Client: The target is a YlxR family protein from Nitrospirota.

Target sequence: MPEHPQRTCVSCRAKKGRAELLRLVVENGRLVYDRGKVLSGRGYHVCREKQCIDVLMRGKRLKKIFKVDVEVGSLEHLKELLISEEIT

Starting antibody Fv, each chain numbered sequentially: VH: EVQLQQSGPGLVKPSQTLSLTCAISGDSVSNSKSLWNWIRQSPSRGLEWLGRTKVSSKIDNDYAVSVKSRITINPDTSKNQFSLQLNSVTPEDTAVYYCAREEIIQKLVGYTLRTDVWGQGTMVTVSS VL: QAVVTQPASVSGSPGQSITISCTGTSSDVRRLNYVSWYQQHPGKAPKLIIYEVSKRPSGISYRFSGSKSGNTASLTISGLQAEDEANYYCSSEDGTISFGGGTKVTVL

Modelled complex:
């Protein structure tokens, strides 16, 4: 086992260290950014890159990845939050 | 109203373990929207976050890098409290120790945190 | 390594406004969106007065306001009063809590 746990980006499938990835959690039917890694529940990880964030926001991938319906109206807000706070 | 009451000895000898307890009233240590922190304050270093515990379906702990090798924070759901243990103390660990509740406030696609309730503080001196 | 820095002291006369800065130590300060401010009187625990840059908890006077611009967050105290004489700490919150060195406010 590597000393630093690895996680897989749900968009591009690259394996990276946990600190290199953004953590998302489904809360009450919404995909929520867990910036501080403090939320309970299953974590879904995505690269800190615009292209991986864009792929994630496509509707066909959401149902397959998250196994529940995610409220579509909140996804654009999430995308803007991730781009404004995490990507240079 | 949430209140935090601290207890523990104020004098610890070098190389021993510092142990403090924080009793919670008005909230539960297992509340999924609360994080339970230990923070210390000294004249030379000011306020310094040491770590936190979160209790939900499991216990998740996060520790500051500076103390990670020596610190343990334990929740106790039966007594509704959480504790701090800091091993192998030196005089540099002399400080006022605070416990504090950090509330998770859900937003549309994110959250915010606020550390809104603090214990009264415990002065701990590490000296021969 | 300090994540944020503060001036050591700020003073003002009663009735005036003062501003305390909280500056990121890196040019890449993307995390100043989650700044909190605490007031601490001698011998007392810190008290939260501002969170998430500009939000006031219940019971905190409107005289306290927070803002940010670039890599600097600011606490403004308007209508300065003798009871505002205290130490003020900012924190940057990003999975951990990083405190500034504190600013002593003196009311002249």
């Amino acid at each position: 086992m590597p000393e630093h746990p690895q996680r897989t980006c749900v968009s591009c499938r690259a394996k990276k260290g946990r600190a290199e990835l953004l953590r998302l959690v489904v809360e009450n039917g919404r995909l929520v950014y867990d910036r501080g890694k403090v939320l309970s529940g299953r974590g879904y990880h995505v690269c800190r890159e615009k292209q991986c964030i864009d792929v994630l926001m496509r509707g066909k991938r959401l149902k397959k990845i998250f196994k529940v319906d995610v409220e579509v109206g909140s996804l654009e807000h999430l995308k803007e939050l991730l781009i404004s706070e995490e990507i240079t | 109203e949430v209140q935090l009451q601290q207890s523990g000895p104020g004098l610890v000898k070098p190389s021993q373990t510092l142990s403090l307890t924080c009793a919670i009233s008005g909230d539960s240590v297992s509340n999924s929207k609360s994080l339970w922190n230990w923070i210390r304050q000294s004249p030379s270093r000011g306020l310094e976050w040491l770590g936190r515990t979160k209790v939900s379906s499991k216990i998740d702990n996060d520790y500051a890098v500076s103390v990670k090798s020596r610190i343990t924070i334990n929740p106790d759901t039966s007594k509704n409290q959480f504790s701090l243990q800091l091993n192998s103390v030196t005089p540099e660990d002399t400080a006022v120790y605070y416990c504090a509740r950090e509330e998770i406030i859900q937003k549309l696609v994110g959250y915010t945190l606020r550390t809104d309730v603090w214990g009264q503080g415990t002065m701990v001196t590490v000296s021969s | 390594q300090a994540v944020v820095t503060q001036p050591a002291s700020v003073s003002g006369s009663p009735g005036q406004s003062i501003t305390i800065s909280c500056t990121g130590t890196s040019s890449d300060v993307r995390r100043l969106n989650y700044v909190s401010w605490y007031q601490q009187h001698p011998g007392k625990a810190p008290k939260l007065i501002i969170y998430e840059v500009s939000k006031r908890p219940s019971g905190i006077s409107y005289r306290f306001s927070g803002s940010k611009s670039g890599n600097t967050a600011s606490l403004t105290i308007s209508g300065l009063q003798a009871e505002d004489e205290a130490n003020y700490y900012c924190s940057s919150e990003d999975g951990t809590i990083s405190f500034g060195g504190g600013t002593k406010v003196t009311v002249l």

Consultant: All structures and binding outcomes here are predictions, with no measurements behind them.

Client: What's the binding verdict on heavy-chain R52I and L108K together with light-chain D94Y?

Consultant: Unfavorable: predicted binding is far weaker. Originally, heavy-chain L108 in CDR-H3 rests against target R30 and H77, heavy-chain R52 grazes target V38, and light-chain D94 grazes target R35 and G36. The variant has no reliable pose. Lysine might be repelled by target R30, but no edit can be singled out.

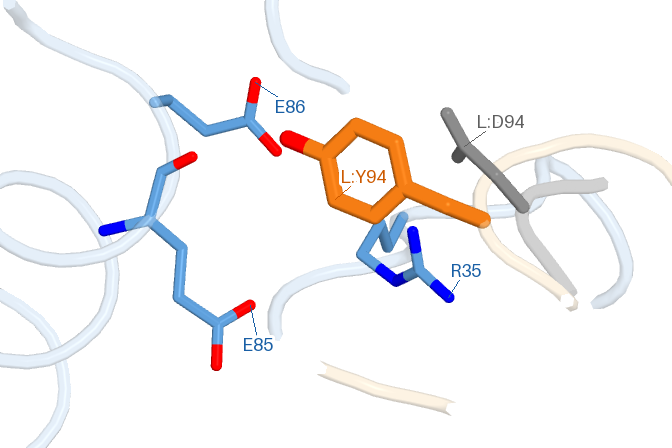
Light-chain D94Y, overlaid on the earlier pose near target R35, E85 and E86, with the old side chain gray, the new one orange and target residues blue. Throughout, dashed lines are the polar contacts of just the one model drawn; some don't hold up in repeat predictions, and the text doesn't count them.

Client: Does heavy-chain S56L make the association less stable?

Consultant: No, it is predicted to become more stable, and this variant becomes the current lead. The CDR-H2 serine hydrogen-bonds to target S40, whereas leucine only brushes it. That bond appears dispensable, though the contacts don't explain the gain.

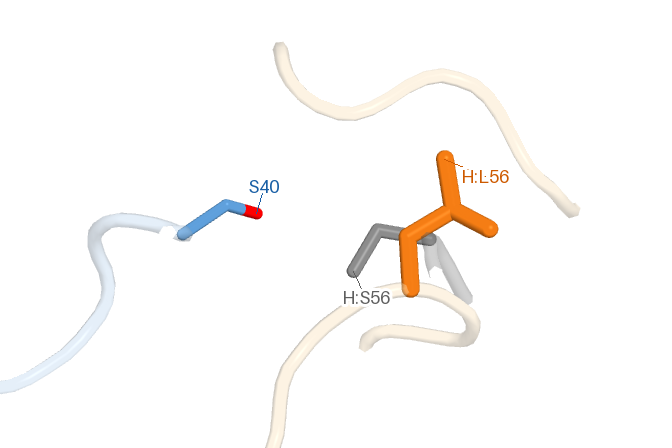
Heavy-chain S56L beside target S40.

Client: Heavy-chain K54R: keep or toss?

Consultant: Toss; predicted binding worsens sharply. Both side chains lie against target V38 and hydrogen-bond to its backbone, but the pose shifts. Heavy-chain D60 and D62 gain salt bridges to target R18, while heavy-chain K33 loses its bridge to target E27 and heavy-chain L108 leaves target R30 and H77. The cost probably comes from that rearrangement.

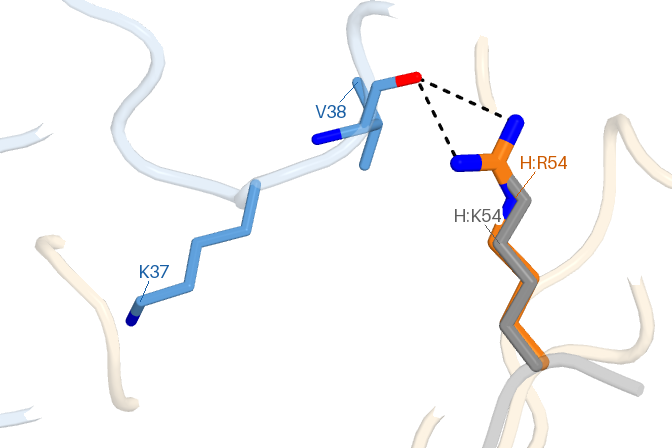
Heavy-chain K54R near target K37 and V38, with the old binder overlaid on the new pose.

Client: Claim: the light-chain Y34N variant and the current lead bind about equally. True or false?

Consultant: False; the variant is predicted to bind far worse. This CDR-L1 tyrosine packs against target R35 and E85 and hydrogen-bonds to E85. Asparagine makes no lasting contact, and heavy-chain Y111 and light-chain E93 also lose interactions with target R35. The ring may hold that arginine in place for its other partners.

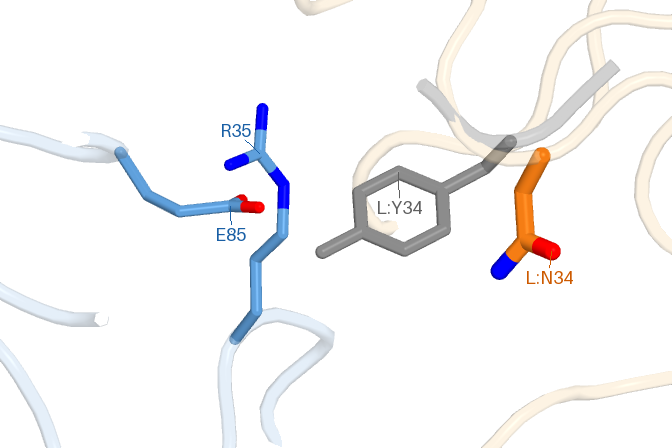
Light-chain Y34N with target R35 and E85.

Client: What's the verdict on heavy-chain G110L?

Consultant: Unfavorable: weaker predicted binding. The CDR-H3 glycine skims target V32, Y33 and L81. Leucine packs against L81, but heavy-chain V109 loses that same contact, and heavy-chain Y111 loses its packing and backbone hydrogen bond with target R35. Light-chain E93 gains a backbone bond to that arginine. The added hydrophobic bulk seems to redistribute contacts, though which change costs most is unclear.

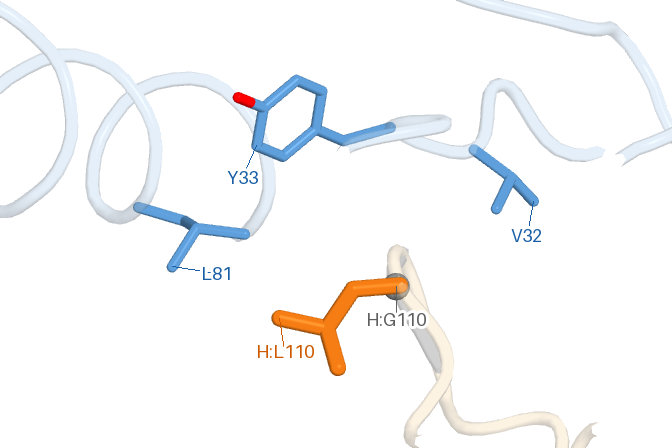
Heavy-chain G110L among target V32, Y33 and L81.

Client: Does light-chain Y34S destabilize the complex?

Consultant: Yes, the modelled association is far less stable, and no dependable pose emerges. Serine retains a hydroxyl but is probably too short to replace tyrosine against target R35 and E85. As with asparagine, a small polar group seems a poor substitute for a broad ring.

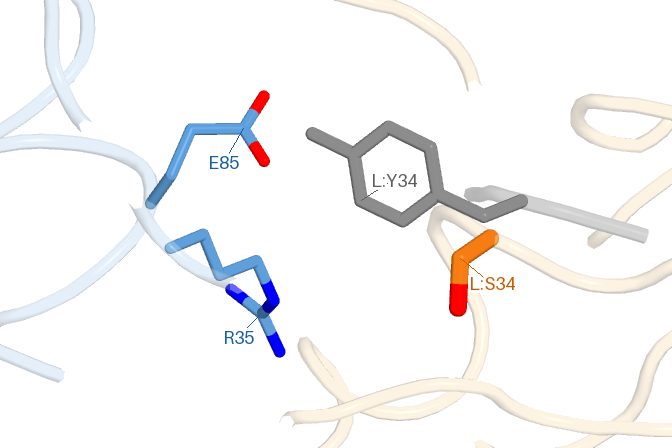
Light-chain Y34S with target R35 and E85.

Client: Keep or toss heavy-chain I59V?

Consultant: Either; predicted binding is essentially unaffected, so the current lead stays. Neither residue at this CDR-H2 position touches the target consistently, so removing a methyl group plausibly matters little. A new hydrogen bond from heavy-chain K54 to the backbone of target K37 brings no clear benefit.

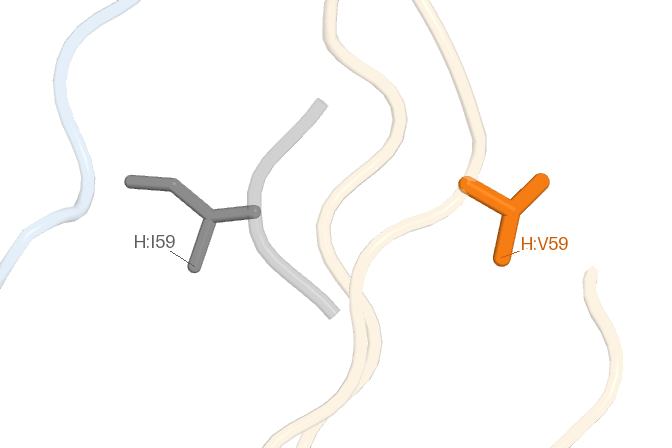
Heavy-chain I59V, with the old binder overlaid on the new pose and no target residue near enough to draw.

Client: Claim: the heavy-chain K33Y variant binds about as well as the current lead. True or false?

Consultant: True, as predicted, and the edit isn't carried forward. In CDR-H1, lysine's salt bridge to target E27 becomes a hydrogen bond from tyrosine, suggesting that the charge is optional. Heavy-chain K54 also gains a bond to the backbone of target K37, but approaches the similarly charged target R18.

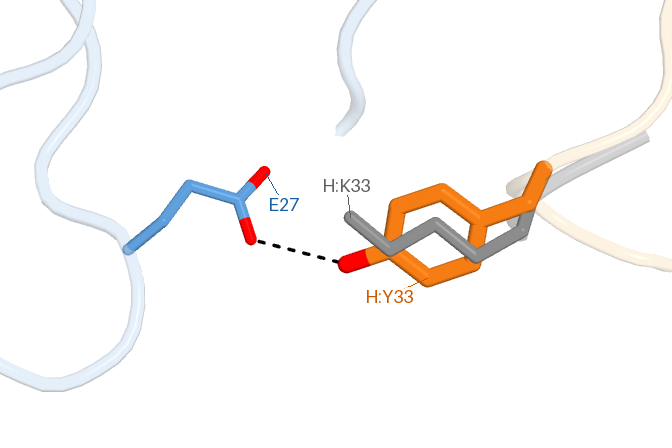
Heavy-chain K33Y facing target E27.

Client: And the verdict on heavy-chain L108Y?

Consultant: Favorable: stronger predicted binding, making this the current lead. Tyrosine preserves leucine's backbone hydrogen bond to target R30 and its packing against target R30, S74 and H77. It adds a hydrogen bond to target E71. The site seems to suit a ring that lies against arginine and histidine while extending a hydroxyl toward the acid.

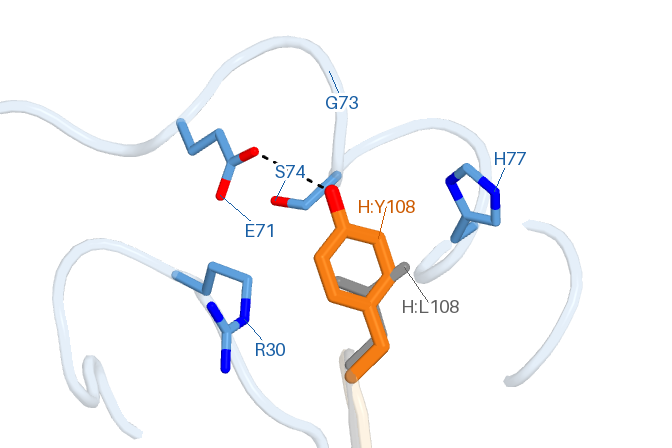
Heavy-chain L108Y with target R30, E71, G73, S74 and H77.

Client: Do heavy-chain R52V, Y108F and Y111F together make the association less stable?

Consultant: Yes, far less stable in the predictions. Both phenylalanines keep the tyrosines' packing, but position 108 loses its hydrogen bond to target E71, and position 111 loses all its hydrogen bonds to target D34, R35 and G36. Valine gives up arginine's slight touch on target V38, and heavy-chain K54 and V109 lose some packing too. The missing hydroxyls are plausible culprits, but the edits' effects can't be separated.

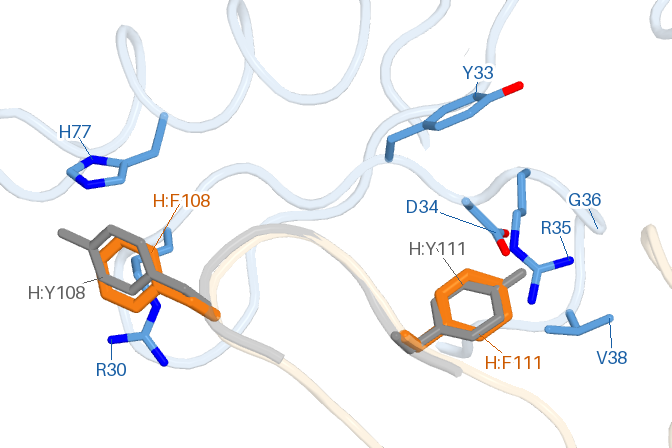
Heavy-chain Y111F and Y108F with target R30, Y33, D34, R35, G36, V38 and H77.

Client: Heavy-chain Y108R: keep or toss?

Consultant: Toss; computed binding is much worse. Arginine forms a salt bridge with target E71, but puts positive charge beside target R30. It loses tyrosine's backbone bond to that residue and its packing on target H77, while heavy-chain V109 leaves target L81. Pairing with the acid apparently cannot make up for the repulsion and poorer fit.

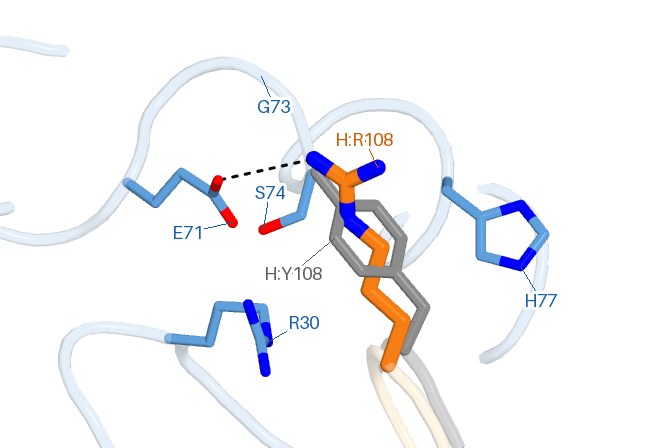
Heavy-chain Y108R with target R30, E71, G73, S74 and H77.

Client: Claim: a variant with heavy-chain G110D plus light-chain Y34W and D94E binds about as well as the current lead. True or false?

Consultant: False; it is predicted to bind better and becomes the current lead, with all three edits. In CDR-L3, glutamate reaches target R48 for a salt bridge, where the shorter aspartate has no steady contact. Tryptophan gives up target E85 but packs against target R35 and G36, suggesting that the ring matters more than tyrosine's hydroxyl.

The aspartate replacing glycine rests on target L81. As with G110L, heavy-chain V109 loses target L81 and heavy-chain Y111 loses packing and a backbone bond with target R35, so those losses can be tolerated. No one edit can claim the gain.

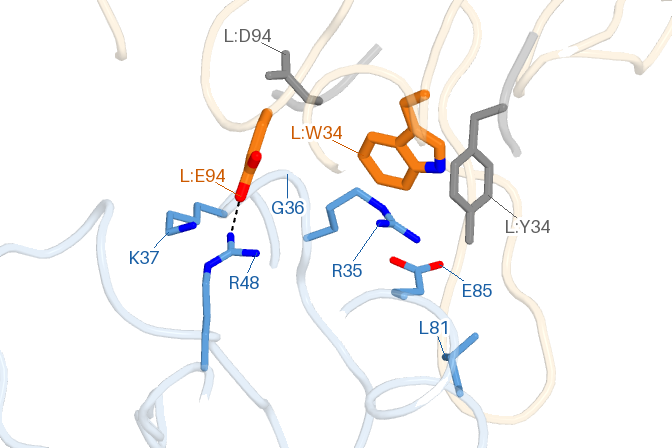
Light-chain Y34W and D94E with target R35, G36, K37, R48, L81 and E85.

Client: What's the verdict on heavy-chain K54R in this background?

Consultant: Indifferent: no real predicted change, so lysine stays. Here it only grazes target V38, while arginine hydrogen-bonds to that residue's backbone. The same edit's earlier penalty comes with a shifted pose, so its effect seems to depend on the surrounding design.

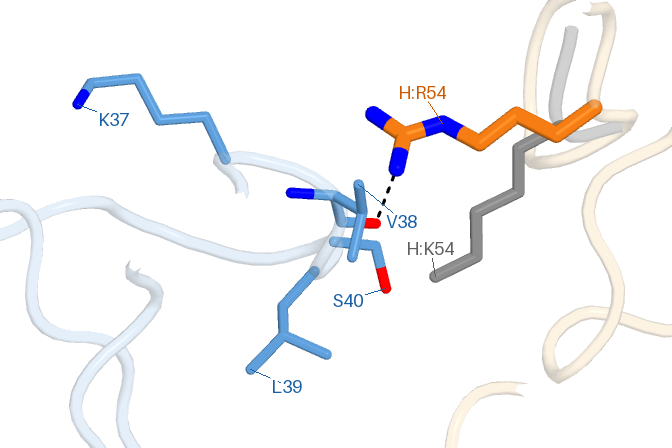
Heavy-chain K54R beside target K37, V38, L39 and S40.

Client: Does heavy-chain E103L make the association less stable?

Consultant: No, predicted stability is about the same, and the current lead stands. Although the position is in CDR-H3, neither glutamate nor leucine makes sustained contact with the target, which probably explains why losing the charge matters so little.

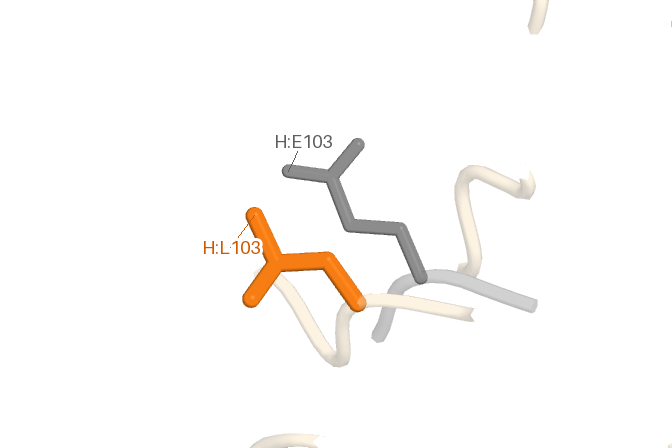
Heavy-chain E103L, with no target residue within drawing range.

Client: Heavy-chain S57H, V109Y and Y111F: keep or toss?

Consultant: Toss; predicted binding worsens. Where serine only brushes target S40, histidine packs along target V38, L39 and S40 and bonds to the L39 backbone. But replacing valine loses a backbone-to-backbone hydrogen bond with target Y33 and packing on target L78. The new tyrosine lies against target R30, G73, S74 and H77, apparently displacing heavy-chain Y108 from the last two. Phenylalanine still packs but lacks the hydrogen bonds to target D34 and G36. Disturbing CDR-H3 may outweigh the histidine's contacts, though none of these edits is isolated.

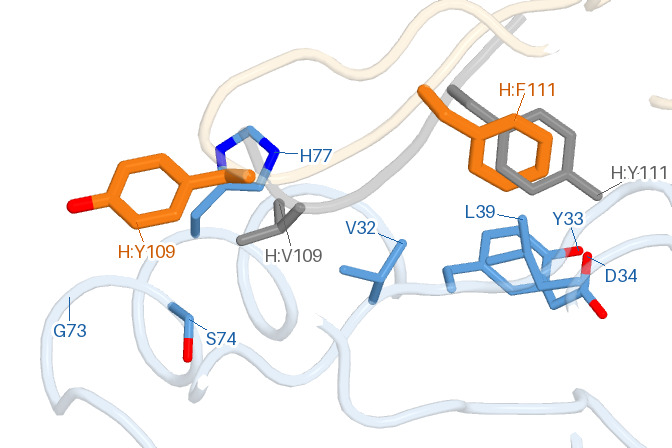
Heavy-chain Y111F and V109Y with target V32, Y33, D34, L39, G73, S74 and H77.

Client: Claim: the heavy-chain Y108G variant and the current lead bind about equally. True or false?

Consultant: False; the variant is expected to bind far worse. Tyrosine's packing against target R30, S74 and H77 disappears, along with its hydrogen bonds to target R30 and E71. Glycine merely skims target R30 and V32, probably leaving the site unfilled and the loop more flexible.

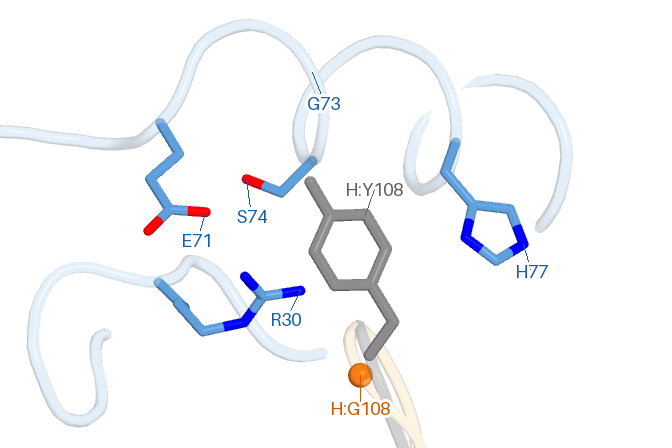
Heavy-chain Y108G with target R30, E71, G73, S74 and H77.

Client: Which design comes out best overall?

Consultant: The one carrying heavy-chain S56L, L108Y and G110D with light-chain Y34W and D94E. It is predicted to bind far better than the start, with a confidently modelled interface.

Final sequence: VH: EVQLQQSGPGLVKPSQTLSLTCAISGDSVSNSKSLWNWIRQSPSRGLEWLGRTKVLSKIDNDYAVSVKSRITINPDTSKNQFSLQLNSVTPEDTAVYYCAREEIIQKYVDYTLRTDVWGQGTMVTVSS VL: QAVVTQPASVSGSPGQSITISCTGTSSDVRRLNWVSWYQQHPGKAPKLIIYEVSKRPSGISYRFSGSKSGNTASLTISGLQAEDEANYYCSSEEGTISFGGGTKVTVL

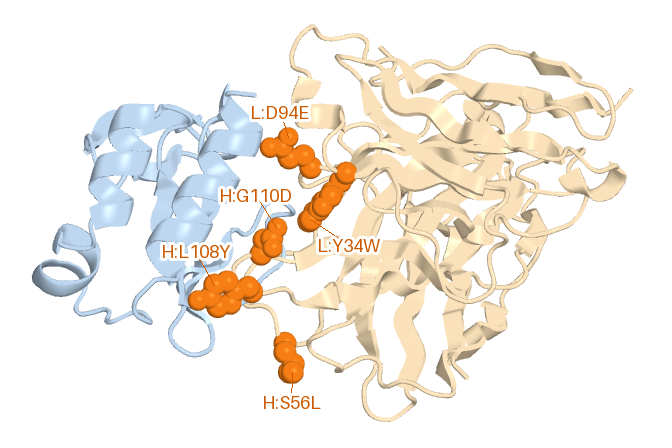
The whole final complex, with the target pale blue, the binder pale orange and side chains that differ from the start as orange spheres.

Client: What does this target want from a binder?

Consultant: The predictions favor an interface centered on CDR-H3. At heavy-chain 108 they prefer tyrosine, packed against target R30, S74 and H77 and bonded to target E71. They also appear to favor compact heavy-chain V109, pairing its backbone with target Y33, and heavy-chain Y111, bonding to target D34 and G36, although both are changed only alongside other edits. Heavy-chain L35, R52 and I104 help cover target V38 and L39, and leucine beats serine at heavy-chain 56 for unclear reasons.

At light-chain 34, the predictions favor a large aromatic against target R35. The best design also pairs light-chain E94 with target R48, light-chain R30 with target E86 and heavy-chain D62 with target R18, and places heavy-chain D110 against target L81, without establishing their individual value.

The predictions argue against positive charge or glycine at heavy-chain 108, small polar residues at light-chain 34, leucine at heavy-chain 110 and, less certainly, removing the CDR-H3 tyrosine hydroxyls. An extra salt bridge seems a poor trade when it costs that loop its fit.